Nanobody substitutions against a DUF1292 domain-containing protein

The target was a protein containing DUF1292, a domain of unknown function, and the sequence used may be just one domain of it. The site combined a face of beta strands with neighboring loops rich in aspartate and glutamate.

Target sequence: MQITTASLIVNPCDDEYDDMALLCCHSEDGELFSLTRFPDENEVEITIRDDKTHTVSSLKVTFSAERLLVEIDPADGNELDGHKVFEIHHSTSADELRDVEETLQIILENVGTYVSEIA

Starting nanobody (VHH): QVQLQESGGGLVQAGGSLRLSCAASGSSFWIMPAGWYRQAPGKEREFVAAITLGGTTRYADSVKGRFTISRDNAKNTVYLQMNSLKPEDTAVYYCAVLVLIEGLTTYWGQGTQVTVSS

The predicted pose of the binder on its target:
Amino acid sequence: MQITTASLIVNPCDDEYDDMALLCCHSEDGELFSLTRFPDENEVEITIRDDKTHTVSSLKVTFSAERLLVEIDPADGNELDGHKVFEIHHSTSADELRDVEETLQIILENVGTYVSEIA
Amino acid sequence: QVQLQESGGGLVQAGGSLRLSCAASGSSFWIMPAGWYRQAPGKEREFVAAITLGGTTRYADSVKGRFTISRDNAKNTVYLQMNSLKPEDTAVYYCAVLVLIEGLTTYWGQGTQVTVSS
């Protein structure tokens, strides 16, 4: 699945929602993608198009200045319209990339693999 | 702009039930997580329940097993079903929704009074 977005939008810890960590974006066509994590849980919630949601207990996320790549187990992809890979092309401003990276590290703690390509 | 309308509060006897509703209206937005908070006179506002876009729920220990948060994304409405109410649940209840438009903004409802008499 490929999405083009102007910016990745993050909230690393939202006290108002029981310390939830969130990464989200939408395409110009209004397609939604999000990753949600509660730090004391062992799963990441993935939502696509605002109507398909599945929680995964393992994923790999690769992040660069131009791309976010999310890879999940094939079995989990069956619940997300058969998608095993989500490729988000983004234009997030350079001064926000650190915040995105920090939020991803929180989302993936003890659940997934984070690969930074920012350097 | 997003506007929230809360309803469903009132006076109820201990052991009774109430259902709170929080309906969001506006143009071109997504509700990400949503939640309920409460504030009794002279106390700090406290977390009650939260629900993600996908339906994952969280509860304060004091309400687990008695309260149920839910949402209807087609109606942009969040609910709190409150069962087995106790006098200690007396408070003004606020909904809070994290809304995605260009960025993320939390909108708060006006508050609805819940009073539980013995």

All complexes were computer models, so the structures and binding outcomes are predictions rather than measurements. Numbering runs sequentially along each chain, without an antibody scheme. Every substitution was in the binder, and each mutant was built from and compared with the working design, the best so far.

The first mutant combined Trp30Tyr in CDR1 with Thr52His in CDR2. Trp30 had rested on the target's His26, Gly30 and Leu32, while Thr52 touched its Phe38 and hydrogen-bonded to Glu45. The prediction was a large setback. Both new residues kept those partners and added contacts, but the binder's Tyr37 and Thr106 lost hydrogen bonds to the target's Asp15 and Glu16, respectively. The bulkier histidine may have nudged the binder aside.

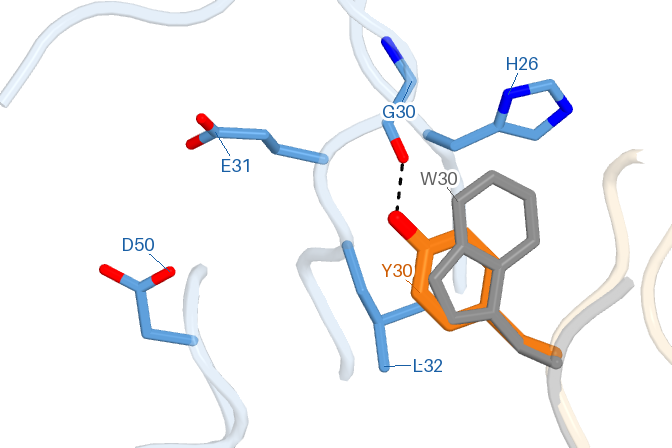
Trp30Tyr near the target's His26, Gly30 and Leu32, with the old side chain gray, the new one orange and target residues blue. Throughout, dashed lines are the polar contacts of just the one model drawn; some don't hold up in repeat predictions, and the text doesn't count them.

Thr52Pro and Gly55Ala both altered CDR2, where Thr52 bonded to the target's Glu45 and Gly55 grazed it. With these, the binder was predicted to grip far worse. The model could not place it reliably. Proline lacks threonine's hydroxyl, and both substitutions restrict the backbone, which may have distorted the loop.

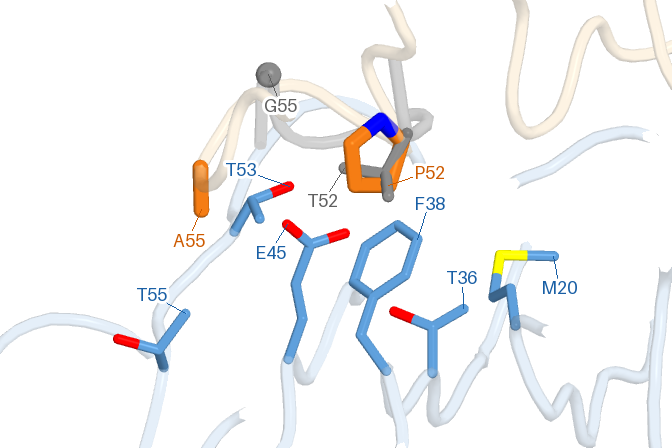
Thr52Pro and Gly55Ala with the target's Thr36, Phe38 and Glu45.

Leu53Ile changed a CDR2 residue lying against the target's Thr47, and Leu98Arg a CDR3 residue that packed and backbone-bonded with its Tyr17. For this variant, the interface was predicted to bind better, and it became the working design. Ile53 also reached the target's Asp50, while Arg98 stayed on Tyr17 and formed salt bridges with Asp14 and Glu16. Positive charge plausibly suited that acidic loop, although some hydrogen bonds were lost and neither substitution was tested alone.

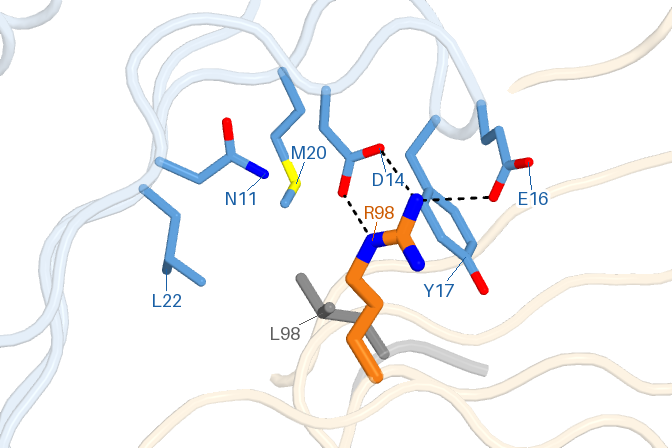
Leu98Arg with the target's Asp14, Glu16 and Tyr17.

Gly35Pro replaced a CDR1 glycine that brushed the target's Tyr17. Arg58Val, in CDR2, replaced an arginine that lay on the target's Phe38 and paired with Asp18, Asp40 and Glu41. The computed binding outlook was strongly negative. No dependable pose emerged. Valine cannot form salt bridges, and proline may have disrupted the binder's strand.

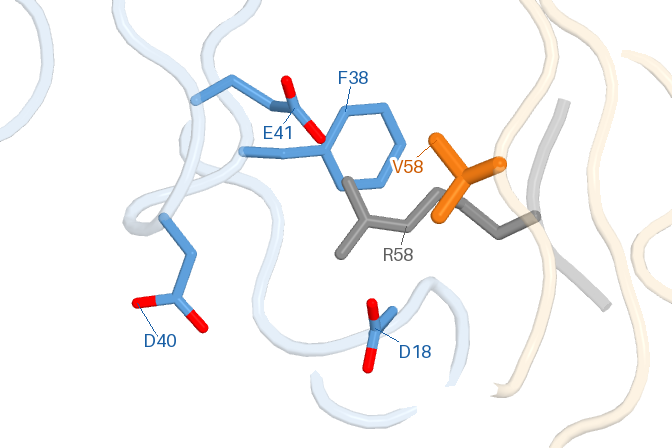
Arg58Val with the target's Asp18, Phe38, Asp40 and Glu41.

Ala50Tyr and Thr52Met enlarged CDR2 residues. Ala50 had touched the target's Tyr17, and Thr52 its Thr36, Phe38 and Glu45. The result was a predicted setback. Tyr50 gained a hydrogen bond to the target's Asp18 and Met52 reached Met20, but neither Met52 nor the binder's Gly54 bonded to Glu45. The added packing apparently did not repay that loss.

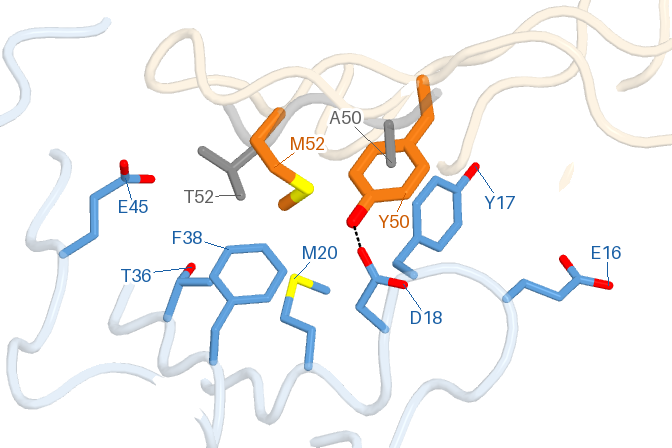
Thr52Met and Ala50Tyr with the target's Tyr17, Asp18, Phe38 and Glu45.

Gly35Arg came with Gly54Phe. Gly35 sat at the edge of the target's Tyr17, and the backbone of Gly54, in CDR2, bonded to its Glu45. The modelled grip was much weaker. The binder's position was uncertain, perhaps because one or both sites lacked room for a large side chain.

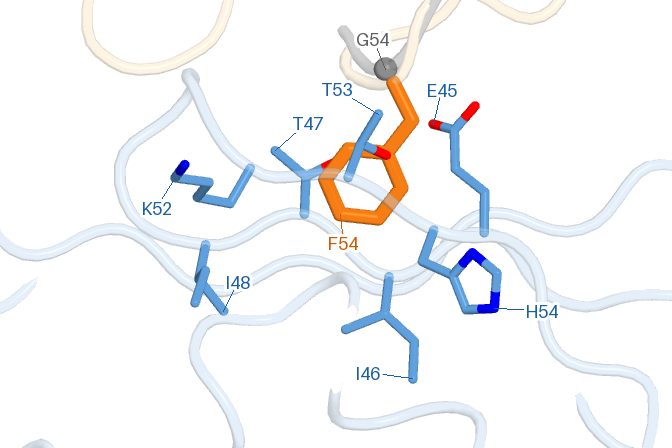
Gly54Phe laid onto the working design's pose, near the target's Glu45, Thr47 and Thr53.

Thr56Leu replaced a CDR2 threonine that touched the target's Phe38 and bonded to Glu45. Leu104Phe enlarged a CDR3 leucine nestled against the target's Ile9, Leu22 and Cys24. This interface was expected to bind far worse. Phe104 kept the same partners, while Leu56 lay against the target's Glu45 and Thr55 with no hydrogen bond. Covering a carboxylate with a nonpolar group was a plausible cost, though phenylalanine may also have fitted poorly.

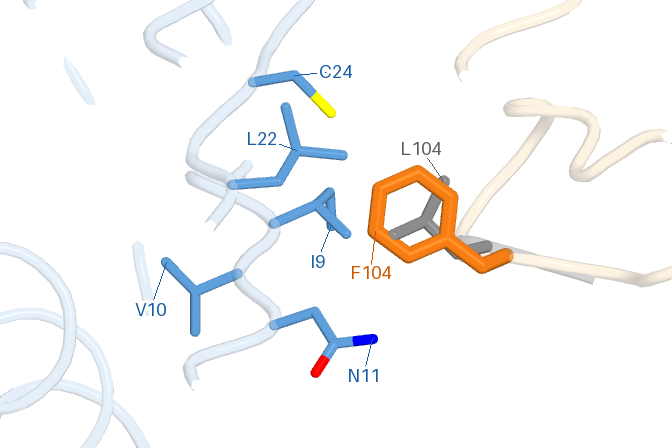
Leu104Phe with the target's Ile9, Leu22 and Cys24.

Trp30Phe shrank the ring covering the target's His26, Gly30, Leu32 and Asp50, and Gly103Pro replaced a CDR3 glycine that skimmed its Ile9. The predicted outlook was strongly unfavorable. Phe30 left His26, and Pro103 made no lasting contact. The binder's Ile101 lost its bond to the target's His26, and Leu104 came off Ile9 and Leu22, suggesting that proline had reshaped CDR3.

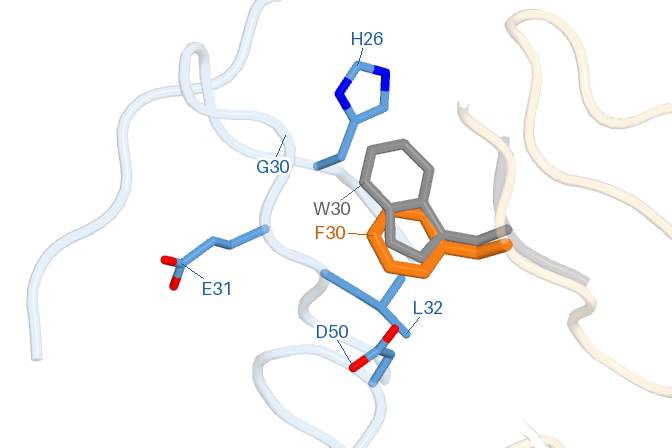
Trp30Phe with the target's His26, Gly30, Leu32 and Asp50.

Ala50Ser and Arg98Asn changed residues that both touched the target's Tyr17, with Arg98 also bridging to Asp14 and Glu16. The change was predicted to be neutral, and it was not kept. Ser50 stayed on Tyr17, whereas Asn98 only grazed the target. The salt bridges at position 98 therefore seemed dispensable, unless serine compensated for them.

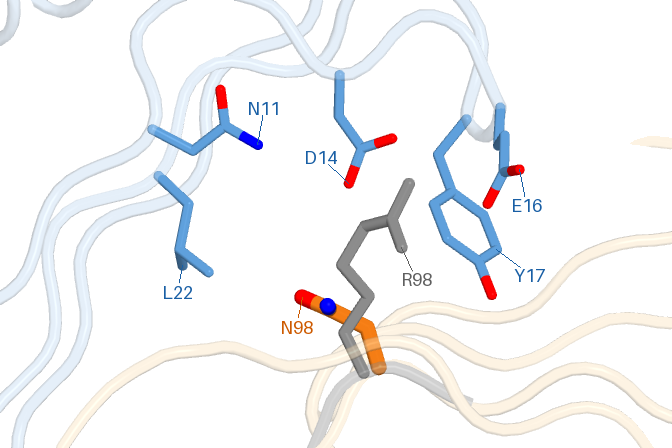
Arg98Asn with the target's Asp14, Glu16 and Tyr17.

Ile101Arg and Glu102Asp lay in CDR3, where Ile101 bonded through its backbone to the target's His26 and Glu102 brushed its Ile9. With these, the binder was predicted to grip better, and both were carried forward. Arg101 kept the backbone bond, and Asp102 had no stable partner. The contacts did not explain the gain, though added positive charge may have suited the acidic target.

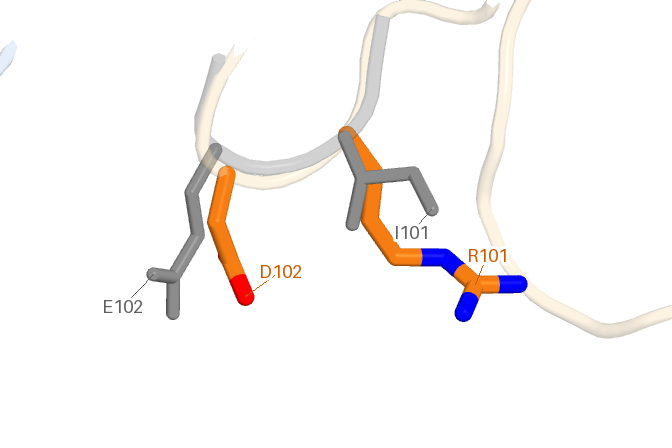
Ile101Arg and Glu102Asp, with no target residue close enough to be drawn.

Thr56Val and Arg58Pro replaced CDR2 residues that flanked the target's Phe38, with Thr56 bonding to Glu45 and Arg58 to Asp18, Asp40 and Glu41. Modelled binding at this interface was far worse. No trustworthy complex was found. Neither new side chain could satisfy a carboxylate, which probably left that acidic patch without an anchor.

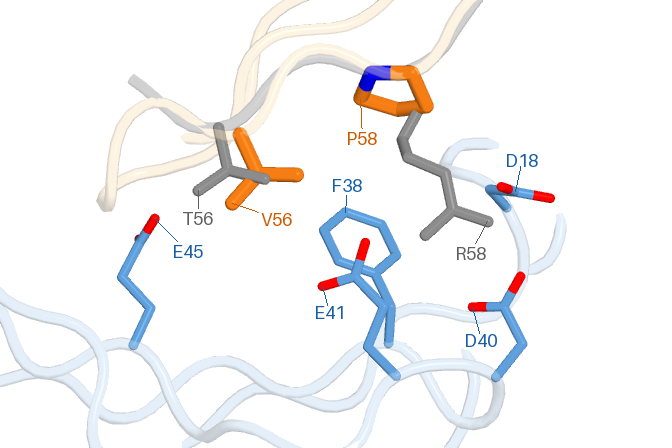
Arg58Pro and Thr56Val laid onto the working design's pose, near the target's Asp18, Asp40, Glu41 and Glu45.

Gly54Ser and Arg98Pro altered the glycine bonded to the target's Glu45 and the arginine engaging its Asp14, Glu16 and Tyr17. The computed outlook was very poor. The binder had no clear placement. Even serine may have hindered the CDR2 turn, while proline could have bent CDR3 away from Tyr17.

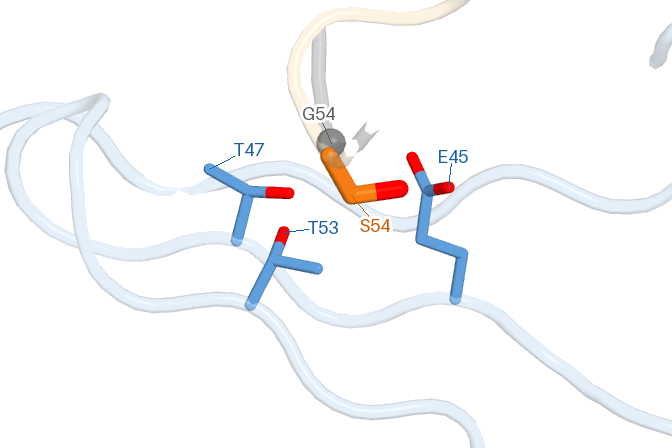
Gly54Ser laid onto the working design's pose, near the target's Glu45, Thr47 and Thr53.

Gly35Leu added bulk beside the target's Tyr17, and Ile53Val trimmed a side chain spanning its Leu32, Thr47 and Asp50. The prediction was a major setback. Leu35 made only glancing contacts and Val53 kept just Thr47. The binder's Trp30 and Pro33 also lost packing, so leucine may have displaced CDR1 while valine left a gap.

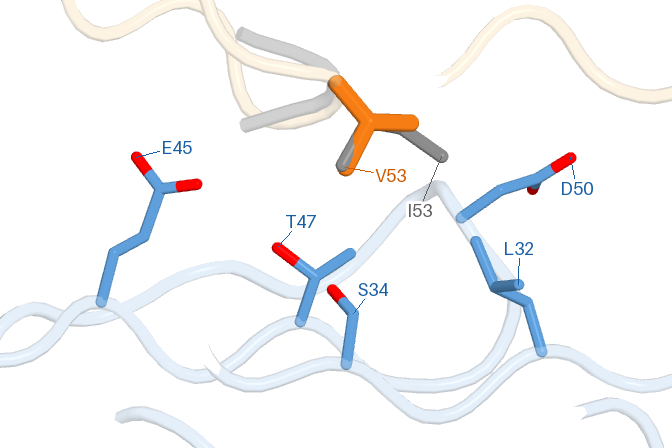
Ile53Val with the target's Leu32, Thr47 and Asp50.

Gly54Asp was paired with Leu100Phe. Gly54 had bonded to the target's Glu45, and Leu100, in CDR3, had fitted against its Ile9, Cys24, Cys25 and His26. The expected grip was far weaker. The model settled on no reliable arrangement. Aspartate may have strained the turn and repelled Glu45, and phenylalanine may have overfilled its site.

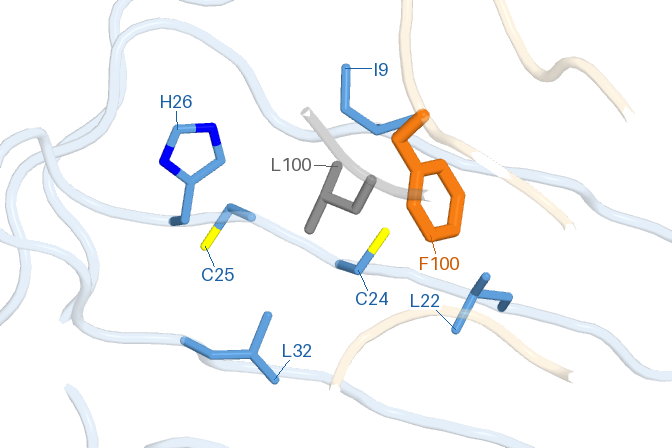
Leu100Phe laid onto the working design's pose, near the target's Ile9, Cys24 and His26.

Trp30Ile and Pro33Asn changed CDR1, where Trp30 covered the target's His26, Gly30, Leu32 and Asp50, and Pro33 met its Tyr17 and Met20. This variant was predicted to bind worse. Ile30 merely brushed His26, while Asn33 kept Met20 and traded Tyr17 for a hydrogen bond to Asp18. That bond probably could not replace the lost ring packing.

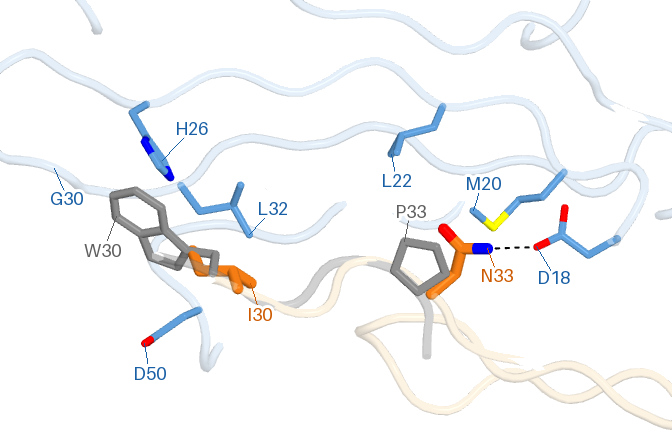
Pro33Asn and Trp30Ile with the target's Asp18, Met20, His26 and Leu32.

Gly35Tyr placed a ring near the target's Tyr17, and Leu100Ile moved the branch point of a side chain touching its Ile9 and Cys24 through His26. The predicted binding outlook was sharply negative. The pose shifted, with Tyr35 on the target's Met20, Ile100 on Cys24 alone, and the binder's Trp30 losing most of its packing. The tyrosine may have acted as a wedge.

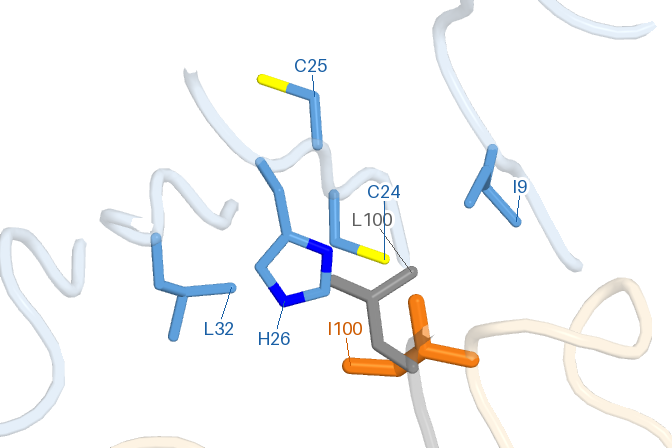
Leu100Ile with the target's Ile9, Cys24, Cys25 and His26.

Met32Leu changed a CDR1 residue resting on the target's Leu22 and Cys24, and Arg98Leu restored the starting residue beside its Asp14, Glu16 and Tyr17. The modelled result was a large setback. The new leucine at 32 kept its partners and added the target's Leu32, while Leu98 held Tyr17 without salt bridges. Since asparagine had been tolerated at 98, lost charge seemed an incomplete explanation. Leucine may have suited the acidic loop less well, or fitted worse than flexible methionine at 32.

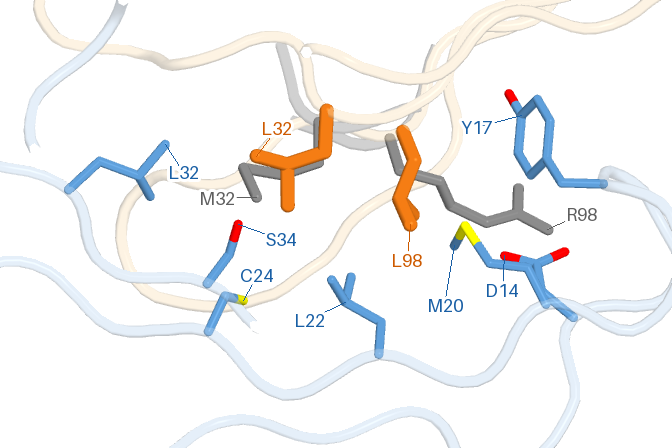
Met32Leu and Arg98Leu with the target's Asp14, Tyr17, Leu22 and Cys24.

Thr57Ala in CDR2 and Thr106Asn in CDR3 replaced threonines with no persistent target contact in the working design. With these, the binder was predicted to grip better, and the mutant became the working design. Ala57 remained clear of the target, while Asn106 packed against its Tyr17 and hydrogen-bonded to it. That contact was a plausible source of the gain, which came despite Arg98 losing its bridge to the target's Glu16, but alanine's share was unknown.

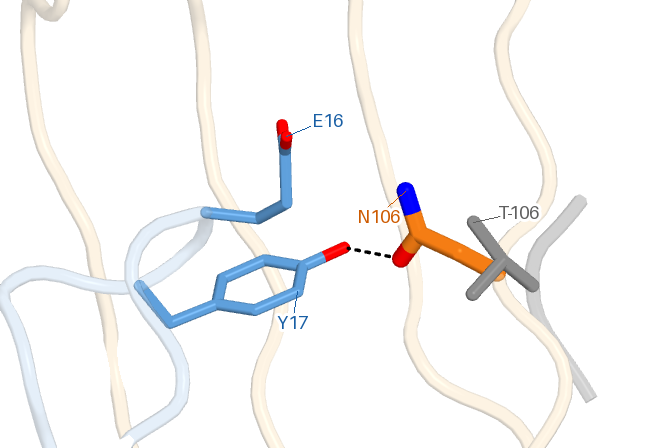
Thr106Asn with the target's Glu16 and Tyr17.

Ala34Ser changed a CDR1 residue lightly touching the target's Tyr17, and Gly54Thr replaced the glycine bonded to its Glu45. The interface was predicted to bind far worse. The pose was again unresolved, as in every mutant replacing Gly54. Although each carried a second substitution, the pattern suggested that this turn needed glycine.

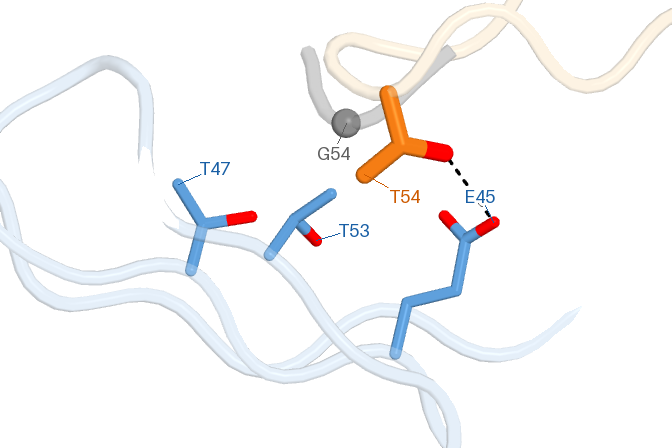
Gly54Thr with the target's Glu45, Thr47 and Thr53.

The best design overall carried Leu53Ile, Thr57Ala, Leu98Arg, Ile101Arg, Glu102Asp and Thr106Asn. It was predicted to bind far better than the start, with a confidently modelled interface.

Final sequence: QVQLQESGGGLVQAGGSLRLSCAASGSSFWIMPAGWYRQAPGKEREFVAAITIGGTARYADSVKGRFTISRDNAKNTVYLQMNSLKPEDTAVYYCAVRVLRDGLTNYWGQGTQVTVSS

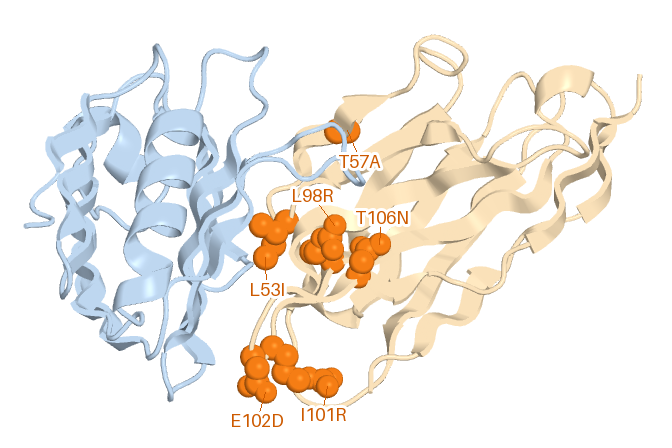
The final complex, with the target pale blue, the binder pale orange and side chains that differ from the start as orange spheres.

The predictions favored a binder that met the target's acidic residues with hydrogen-bond donors and positive charge. Binder Arg58 paired with the target's Asp18, Asp40 and Glu41, while Thr52, Thr56 and the Gly54 backbone held Glu45. The target's Tyr17 was surrounded by the binder's Pro33, Ala50, residues 96 to 98 and Asn106. Arginine suited position 98, though asparagine was tolerated, and was also favored at 101 together with Asp102.

On the target's strand face, around Ile9, Leu22, Cys24, His26 and Leu32, the models preferred the binder's broad Trp30 ring, flexible Met32, and leucines at 100 and 104, with Ile53 reaching toward the target's Thr47 and Asp50. They disfavored side chains at binder Gly35 or Gly54, new prolines, and nonpolar replacements at 52, 56 or 58. Because substitutions always came in pairs, these preferences remained inferences about individual positions.